Designing a nanobody against a fungal glutaredoxin

The target is a glutaredoxin from Ascomycota: MTMLPICLLSTEVKAAIDKAVASAPVVLFMKGTPETPQCGFSRASIQILGLQGVDPKKFTAFNVLEDPELRQGIKEYSDWPTIPQLYVEKEFIGGCDILMSMHQNGELAKLLAEKGVLVTGEPETEK

The starting nanobody, numbered sequentially rather than by an antibody scheme: EVQLVESGGGLVQAGGSLRLSCVASGITIDFDFAAWYRQPPGNERDWVATIADDDIGYADSVKGRFTVSRDNAKNTLYLQMNSLEPEDTATYYCWDVLNNIWGQGTLVTVSS

Here is the predicted structure of the unmutated complex.
Amino acid sequence: MTMLPICLLSTEVKAAIDKAVASAPVVLFMKGTPETPQCGFSRASIQILGLQGVDPKKFTAFNVLEDPELRQGIKEYSDWPTIPQLYVEKEFIGGCDILMSMHQNGELAKLLAEKGVLVTGEPETEK
Amino acid sequence: EVQLVESGGGLVQAGGSLRLSCVASGITIDFDFAAWYRQPPGNERDWVATIADDDIGYADSVKGRFTVSRDNAKNTLYLQMNSLEPEDTATYYCWDVLNNIWGQGTLVTVSS
Repeated sequence: MTMLPICLLSTEVKAAIDKAVASAPVVLFMKGTPETPQCGFSRASIQILGLQGVDPKKFTAFNVLEDPELRQGIKEYSDWPTIPQLYVEKEFIGGCDILMSMHQNGELAKLLAEKGVLVTGEPETEK
Repeated sequence: EVQLVESGGGLVQAGGSLRLSCVASGITIDFDFAAWYRQPPGNERDWVATIADDDIGYADSVKGRFTVSRDNAKNTLYLQMNSLEPEDTATYYCWDVLNNIWGQGTLVTVSS
């Protein structure tokens, strides 16, 4: 049996990623920016979040193409090998494939509503 | 009203090839984020492939044999299926992910 060493994330990089995922209630690590996505799955993830009505004031994106340490580090941080990666209230939710599945079955809308991160024009009222 | 219509299915011998088409009608829809699914007889609908802009993902069972493409001028999404196996027998559906629109399906039967 061969034991493979696991590459451990440095304390400094982990702390930086901790800060990034805490910077907003909804955080997306993506290739490119929301205005100029650089891959199809990153664009698709932005489109899904937009359809759900995520409040722009509660959303931040990080472009991993500008930061090689972030690009590698976020994969080790989440133990997920691909970009994009979605975090909601500091918890890793998934990549584009998970977002697709959750969009199709209504679970993404339920999660985002429960976390209070959707754009609202309505105060809490009971009728 | 927007509809997706699959075509190109039929009976084919193992080892053969088919090209499925999915045509959007009504308003023009680009297939920027779309998927192919299949439902084998008596089974649940299984993912086959996804296209997102220029990126394409495939299920392991079809990698190397199936290819997704699109032709925006014809408002059509394609699934090229090569080296077909009896296990590929299913009704094939296209899905426009963002609009949540499914086609009615086209049956592919692969005989040994």

Every structure and outcome here is a computer prediction, and none is a laboratory measurement.

1. After the swaps D to E at position 53 and V to I at position 97, how well does the nanobody bind? Probably less well, so the starting design remains the current lead. Originally, D53 in CDR2 rests against target G40 and forms a salt bridge with target R43, while V97 in CDR3 lies against target M100. The variant has no reliable placement on the target. Both swaps add a carbon, which may disturb a close fit, but their effects cannot be separated here.

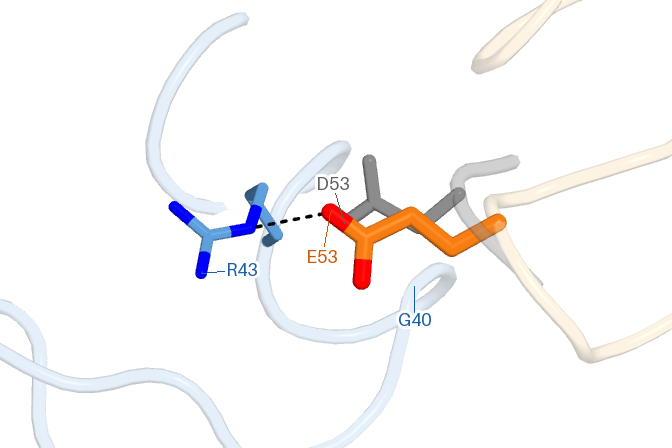
D to E at position 53 beside target G40 and R43, with the old side chain gray, the new one orange and target residues blue. Throughout, dashed lines are the polar contacts of just the one model drawn; a bond that most other predictions lack is treated as absent in the text.

2. Do D to E at position 54 and N to L at position 99 damage the interface? No, they are predicted to benefit binding, and both enter the current lead. Neither position, in CDR2 and CDR3 respectively, touches the target consistently before or after. Elsewhere, binder D32 gains a salt bridge to target R43, and binder F33 trades target I48 and M100 for R43 and Q47. This suggests an indirect shift in how the loops sit, attributable to neither swap alone.

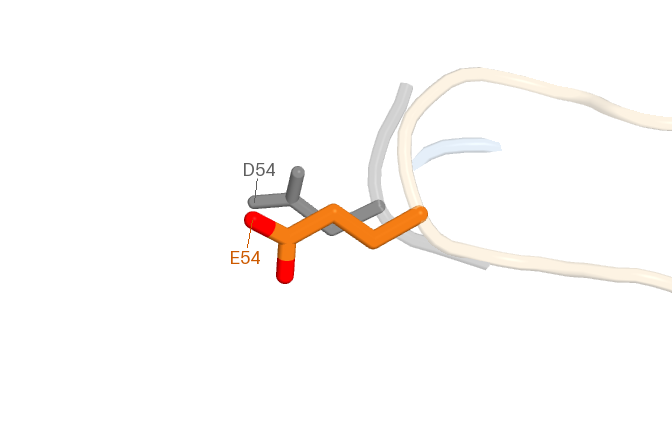
D to E at position 54, with no target residue near enough to draw.

3. If L to F at position 98 were the only difference from the current lead, would binding stay the same? No, it is expected to increase, and the swap is kept. In CDR3, L98 only grazes target Q47 and L51, whereas F98 settles against L51. The larger ring plausibly reaches this hydrophobic helix residue better. Binder Y37 and N100 also gain hydrogen bonds to target Q104 and the H103 backbone, and binder D53 packs against target R43. Binder W47 loses contact with target D97, and binder D55 loses a hydrogen bond to the target F41 backbone.

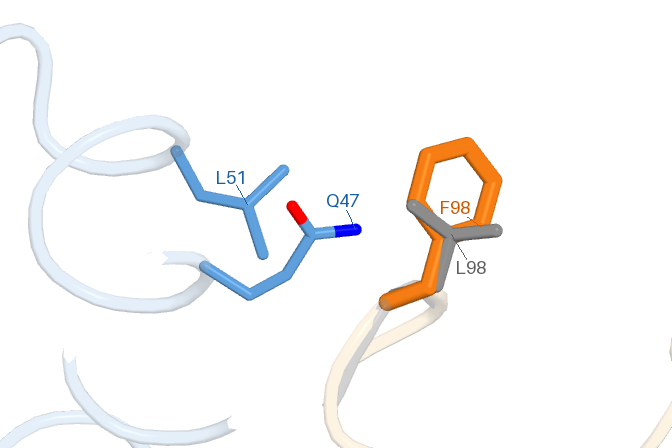
L to F at position 98, with target Q47 and L51.

4. How does the nanobody fare after I to D at position 56 and G to D at position 57? It probably binds far less well, and both swaps are dropped. In the current lead, these CDR2 residues just brush target F41; the variant finds no convincing binding position. Two more negative charges in an already acidic loop may be poor company for an aromatic ring.

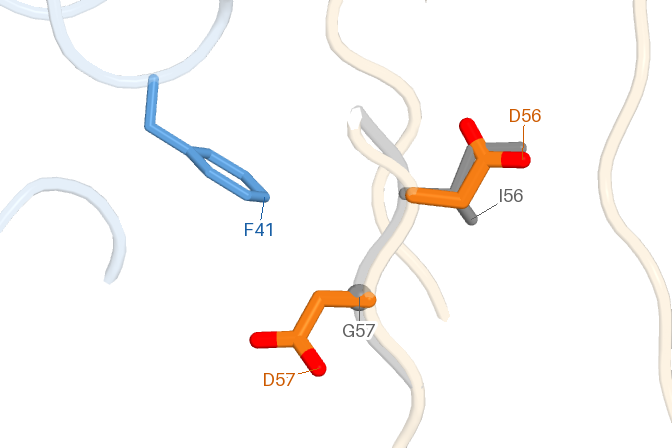
I to D at position 56 and G to D at position 57 near target F41, laid onto the earlier design's pose.

5. Would F to L at position 33 harm the interface? Yes, binding likely suffers, so F33 stays. In CDR1, both side chains lie against R43, A44 and Q47 on a target helix, but leucine may cover them less fully than a flat ring. Binder Y37 and V97 lose their hydrogen bonds to target Q104 and H103, and binder D53 stops packing against target R43. New contacts from binder Y37 to target S101 and binder W47 to target D97 apparently do not compensate.

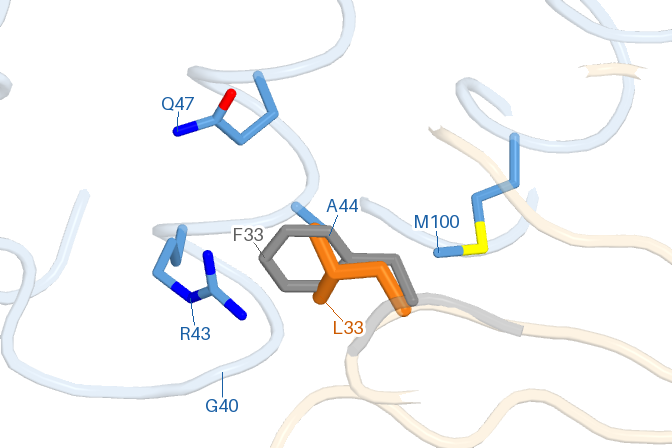
F to L at position 33, with target R43, A44 and Q47 among its neighbors.

6. With V to R at position 97 as the only change, would binding hold? No, it is predicted to fall sharply, and the swap is discarded. Binder V97 makes a backbone hydrogen bond to target H103, but the variant cannot be placed with confidence. Arginine has the same backbone atoms, so the likely difficulty is fitting a larger side chain near target I48 and M100.

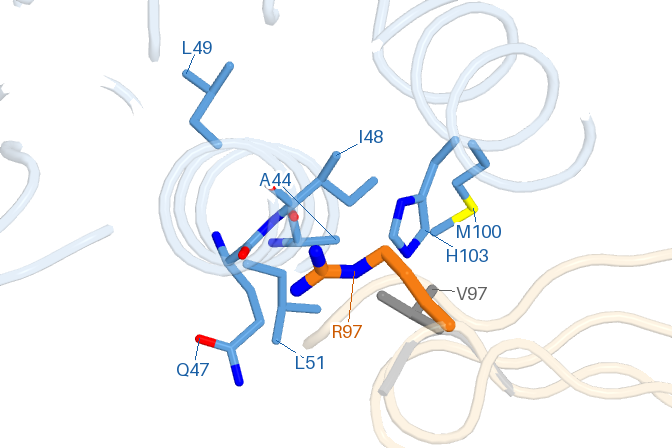
V to R at position 97 near target I48, M100 and H103, laid onto the earlier design's pose.

7. After W to R at position 95, how well does the nanobody bind? Probably much less well, so the current lead stands. W95 in CDR3 spreads across target M100, H103 and Q104, and no dependable complex emerges with arginine. A flexible, charged chain is probably a poor substitute for that broad ring.

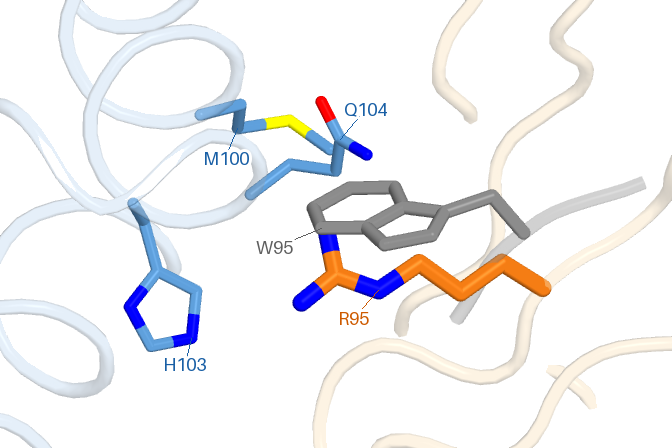
W to R at position 95, with target M100, H103 and Q104.

8. Does N to F at position 100 damage the interface? Yes, predicted binding suffers heavily, and the swap is rejected. Binder N100 in CDR3 rests against target H103 and hydrogen bonds to its backbone. With phenylalanine, which is bulkier and has no polar side-chain group, the placement becomes uncertain. The site may need a compact hydrogen-bonding residue.

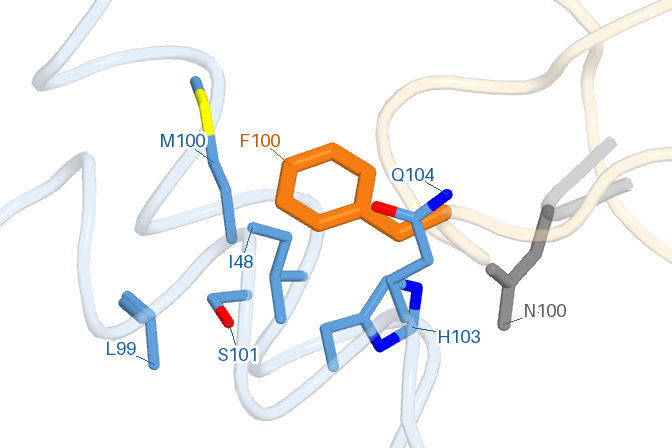
N to F at position 100, with target M100, H103 and Q104 among its neighbors.

9. If N to Q at position 100 were the only difference, would binding remain the same? No, it is expected to drop steeply, so N100 stays. Glutamine keeps the amide, yet this variant also lacks a reliable pose. Its extra carbon may carry the amide past the spot where asparagine meets the target H103 backbone.

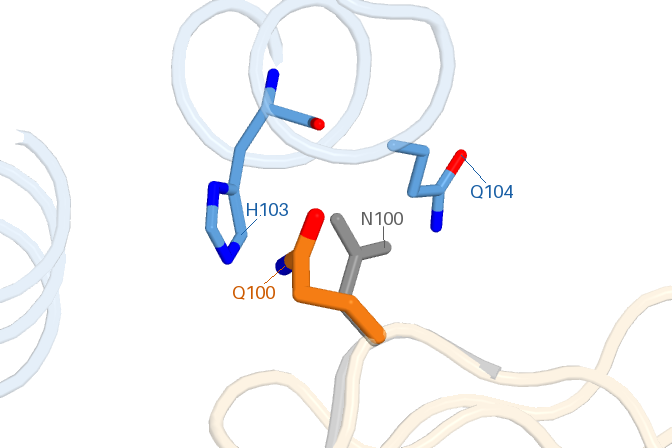
N to Q at position 100 near target H103 and Q104, laid onto the earlier design's pose.

10. What happens to binding after D to L at position 55 and G to Q at position 57? It probably becomes far weaker, and neither swap is kept. Binder D55 hydrogen bonds to the target G40 backbone and lies against target F41, which binder G57 only skims. The variant has no clear binding position. Leucine's side chain cannot supply that hydrogen bond, a plausible cause, though the second swap may contribute.

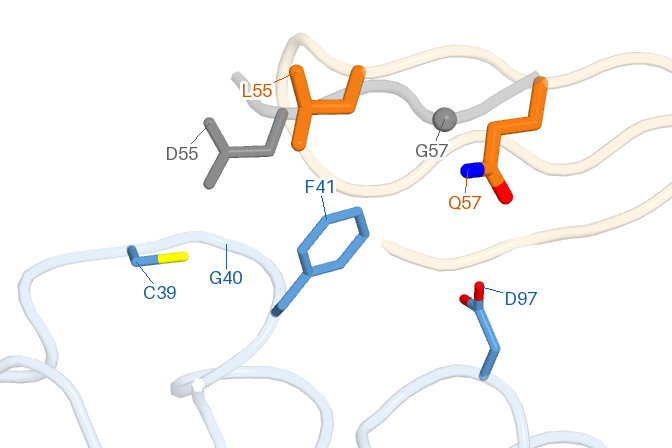
D to L at position 55 and G to Q at position 57, with target C39, G40, F41 and D97.

11. Would F to S at position 33 hurt the interface? Yes, binding likely suffers greatly, so the current lead is unchanged. Binder F33 covers target R43, A44 and Q47, while the serine variant has no trustworthy placement. A small polar side chain presumably leaves that helix surface uncovered.

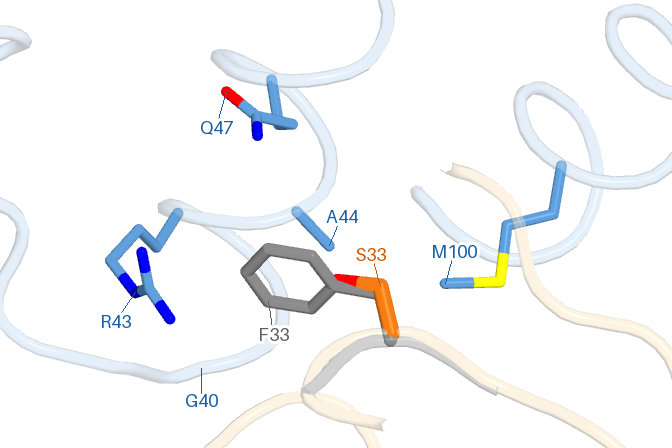
F to S at position 33 near target R43, A44 and Q47, laid onto the earlier design's pose.

12. With only F to H at position 33, would binding stay the same? No, a large decrease is predicted, and the swap is dropped. Histidine offers a ring to the same target helix, but no convincing complex forms. It is smaller and more polar than phenylalanine, suggesting that hydrophobic surface matters more here than simply having a ring.

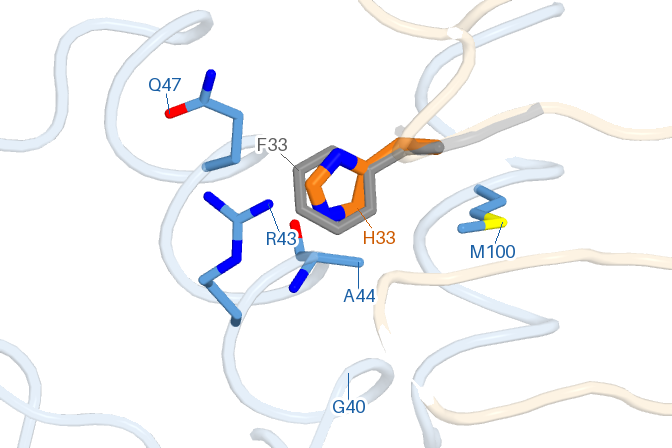
F to H at position 33 near target R43, A44 and Q47, laid onto the earlier design's pose.

13. After F to Y at position 33 and N to H at position 100, how well does the nanobody bind? Probably far less well, so both swaps are discarded. The original residues meet target R43, A44 and Q47 on one side and H103 on the other; the variant's position is unresolved. Tyrosine adds a hydroxyl and histidine replaces a compact amide, and either could upset the fit.

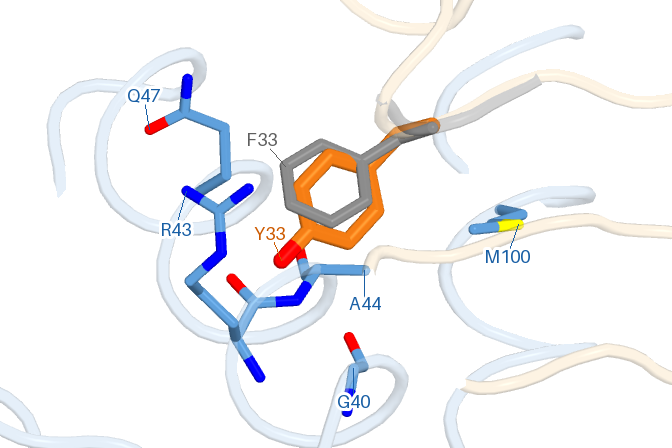
F to Y at position 33 near target R43, A44 and Q47, laid onto the earlier design's pose.

14. Do D to S at position 55 and W to Q at position 95 damage the interface? Yes, binding is expected to suffer severely, and neither is kept. No reliable pose remains. Serine may be too short to reach the target G40 backbone as aspartate does, and glutamine offers much less surface than tryptophan to target M100, H103 and Q104. Their separate effects are unknown.

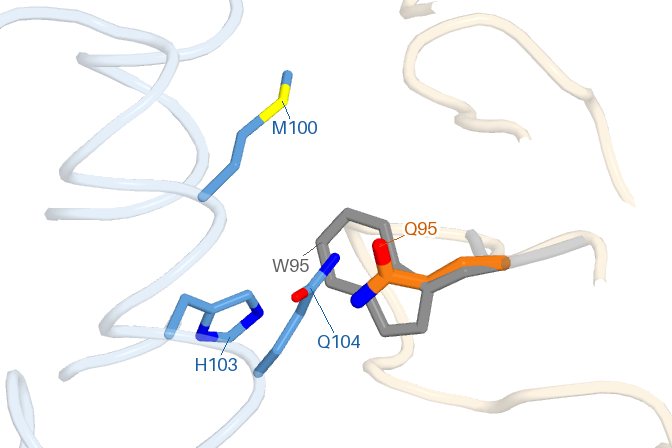
W to Q at position 95 near target M100, H103 and Q104, laid onto the earlier design's pose.

15. If F to D at position 33 and T to H at position 50 were the only differences, would binding hold? No, it is predicted to fall a long way, so the current lead stands. Binder F33 lies along the helix bearing target A44, and T50 in CDR2 touches target M100. The variant cannot be confidently placed. Losing the hydrophobic ring could account for this, although histidine might also crowd the methionine.

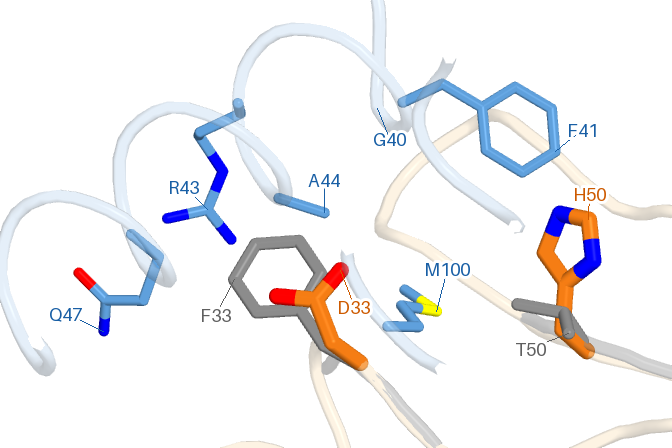
F to D at position 33 and T to H at position 50 near target R43, A44 and M100, laid onto the earlier design's pose.

16. How well does the nanobody bind after V to I at position 97 alone? Probably much less well, so V97 stays. Valine's backbone hydrogen bonds to target H103, whereas the isoleucine variant has no dependable pose. Since even one added carbon is poorly tolerated, space here seems tight. This swap may also have contributed to the first variant's decline.

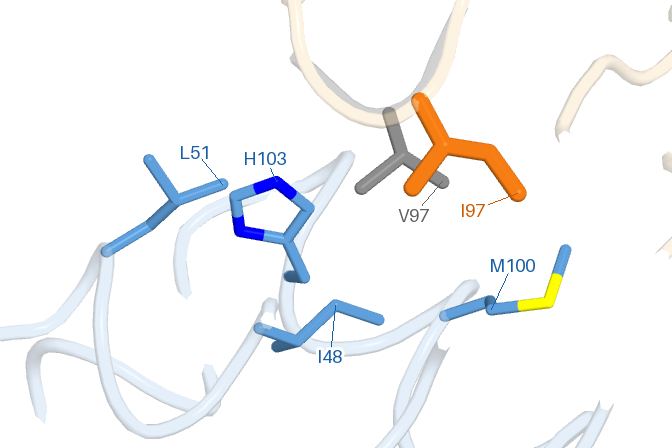
V to I at position 97, with target I48, L51, M100 and H103.

17. Would G to R at position 57 harm the interface? No, it likely benefits binding, and this variant becomes the current lead. Glycine scarcely reaches target F41, while arginine lies against it, although binder D53 stops packing against target R43. Arginine's long chain and flat, positive tip can suit an aromatic ring, which may explain the gain. The earlier aspartate and glutamine here came with other swaps, so they offer no clean comparison.

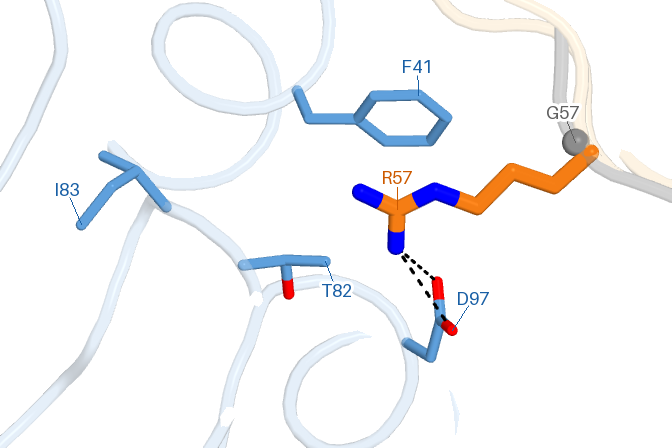
G to R at position 57, with target F41, T82, I83 and D97.

The best design overall carries D to E at position 54, G to R at position 57, L to F at position 98 and N to L at position 99. It is predicted to bind far better than the starting nanobody, with moderate confidence in the modelled interface.

Its sequence is: EVQLVESGGGLVQAGGSLRLSCVASGITIDFDFAAWYRQPPGNERDWVATIADEDIRYADSVKGRFTVSRDNAKNTLYLQMNSLEPEDTATYYCWDVFLNIWGQGTLVTVSS

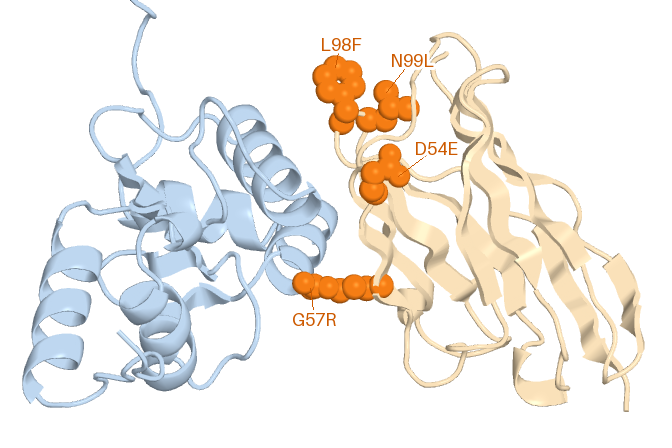
The whole final complex, with the target pale blue, the binder pale orange and side chains that differ from the start as orange spheres.

Around target G40 to Q47, the predictions favor a binder with phenylalanine at 33, acidic D32 and D53 paired with target R43, and D55 hydrogen bonding to the target G40 backbone. Binder A52 and a long arginine at 57 help cover target F41, while phenylalanine at 98 reaches target L51.

Around target M100, H103 and Q104, they favor broad W95, compact V97 and the short amide of N100 on the binder, supported by T50 and framework residues Y37 and W102. They weigh against smaller or more polar residues at 33, larger ones at 97 or 100, and replacing W95. Replacing binder D55 or adding acids at 56 and 57 also looks unfavorable, though that evidence comes only from paired swaps.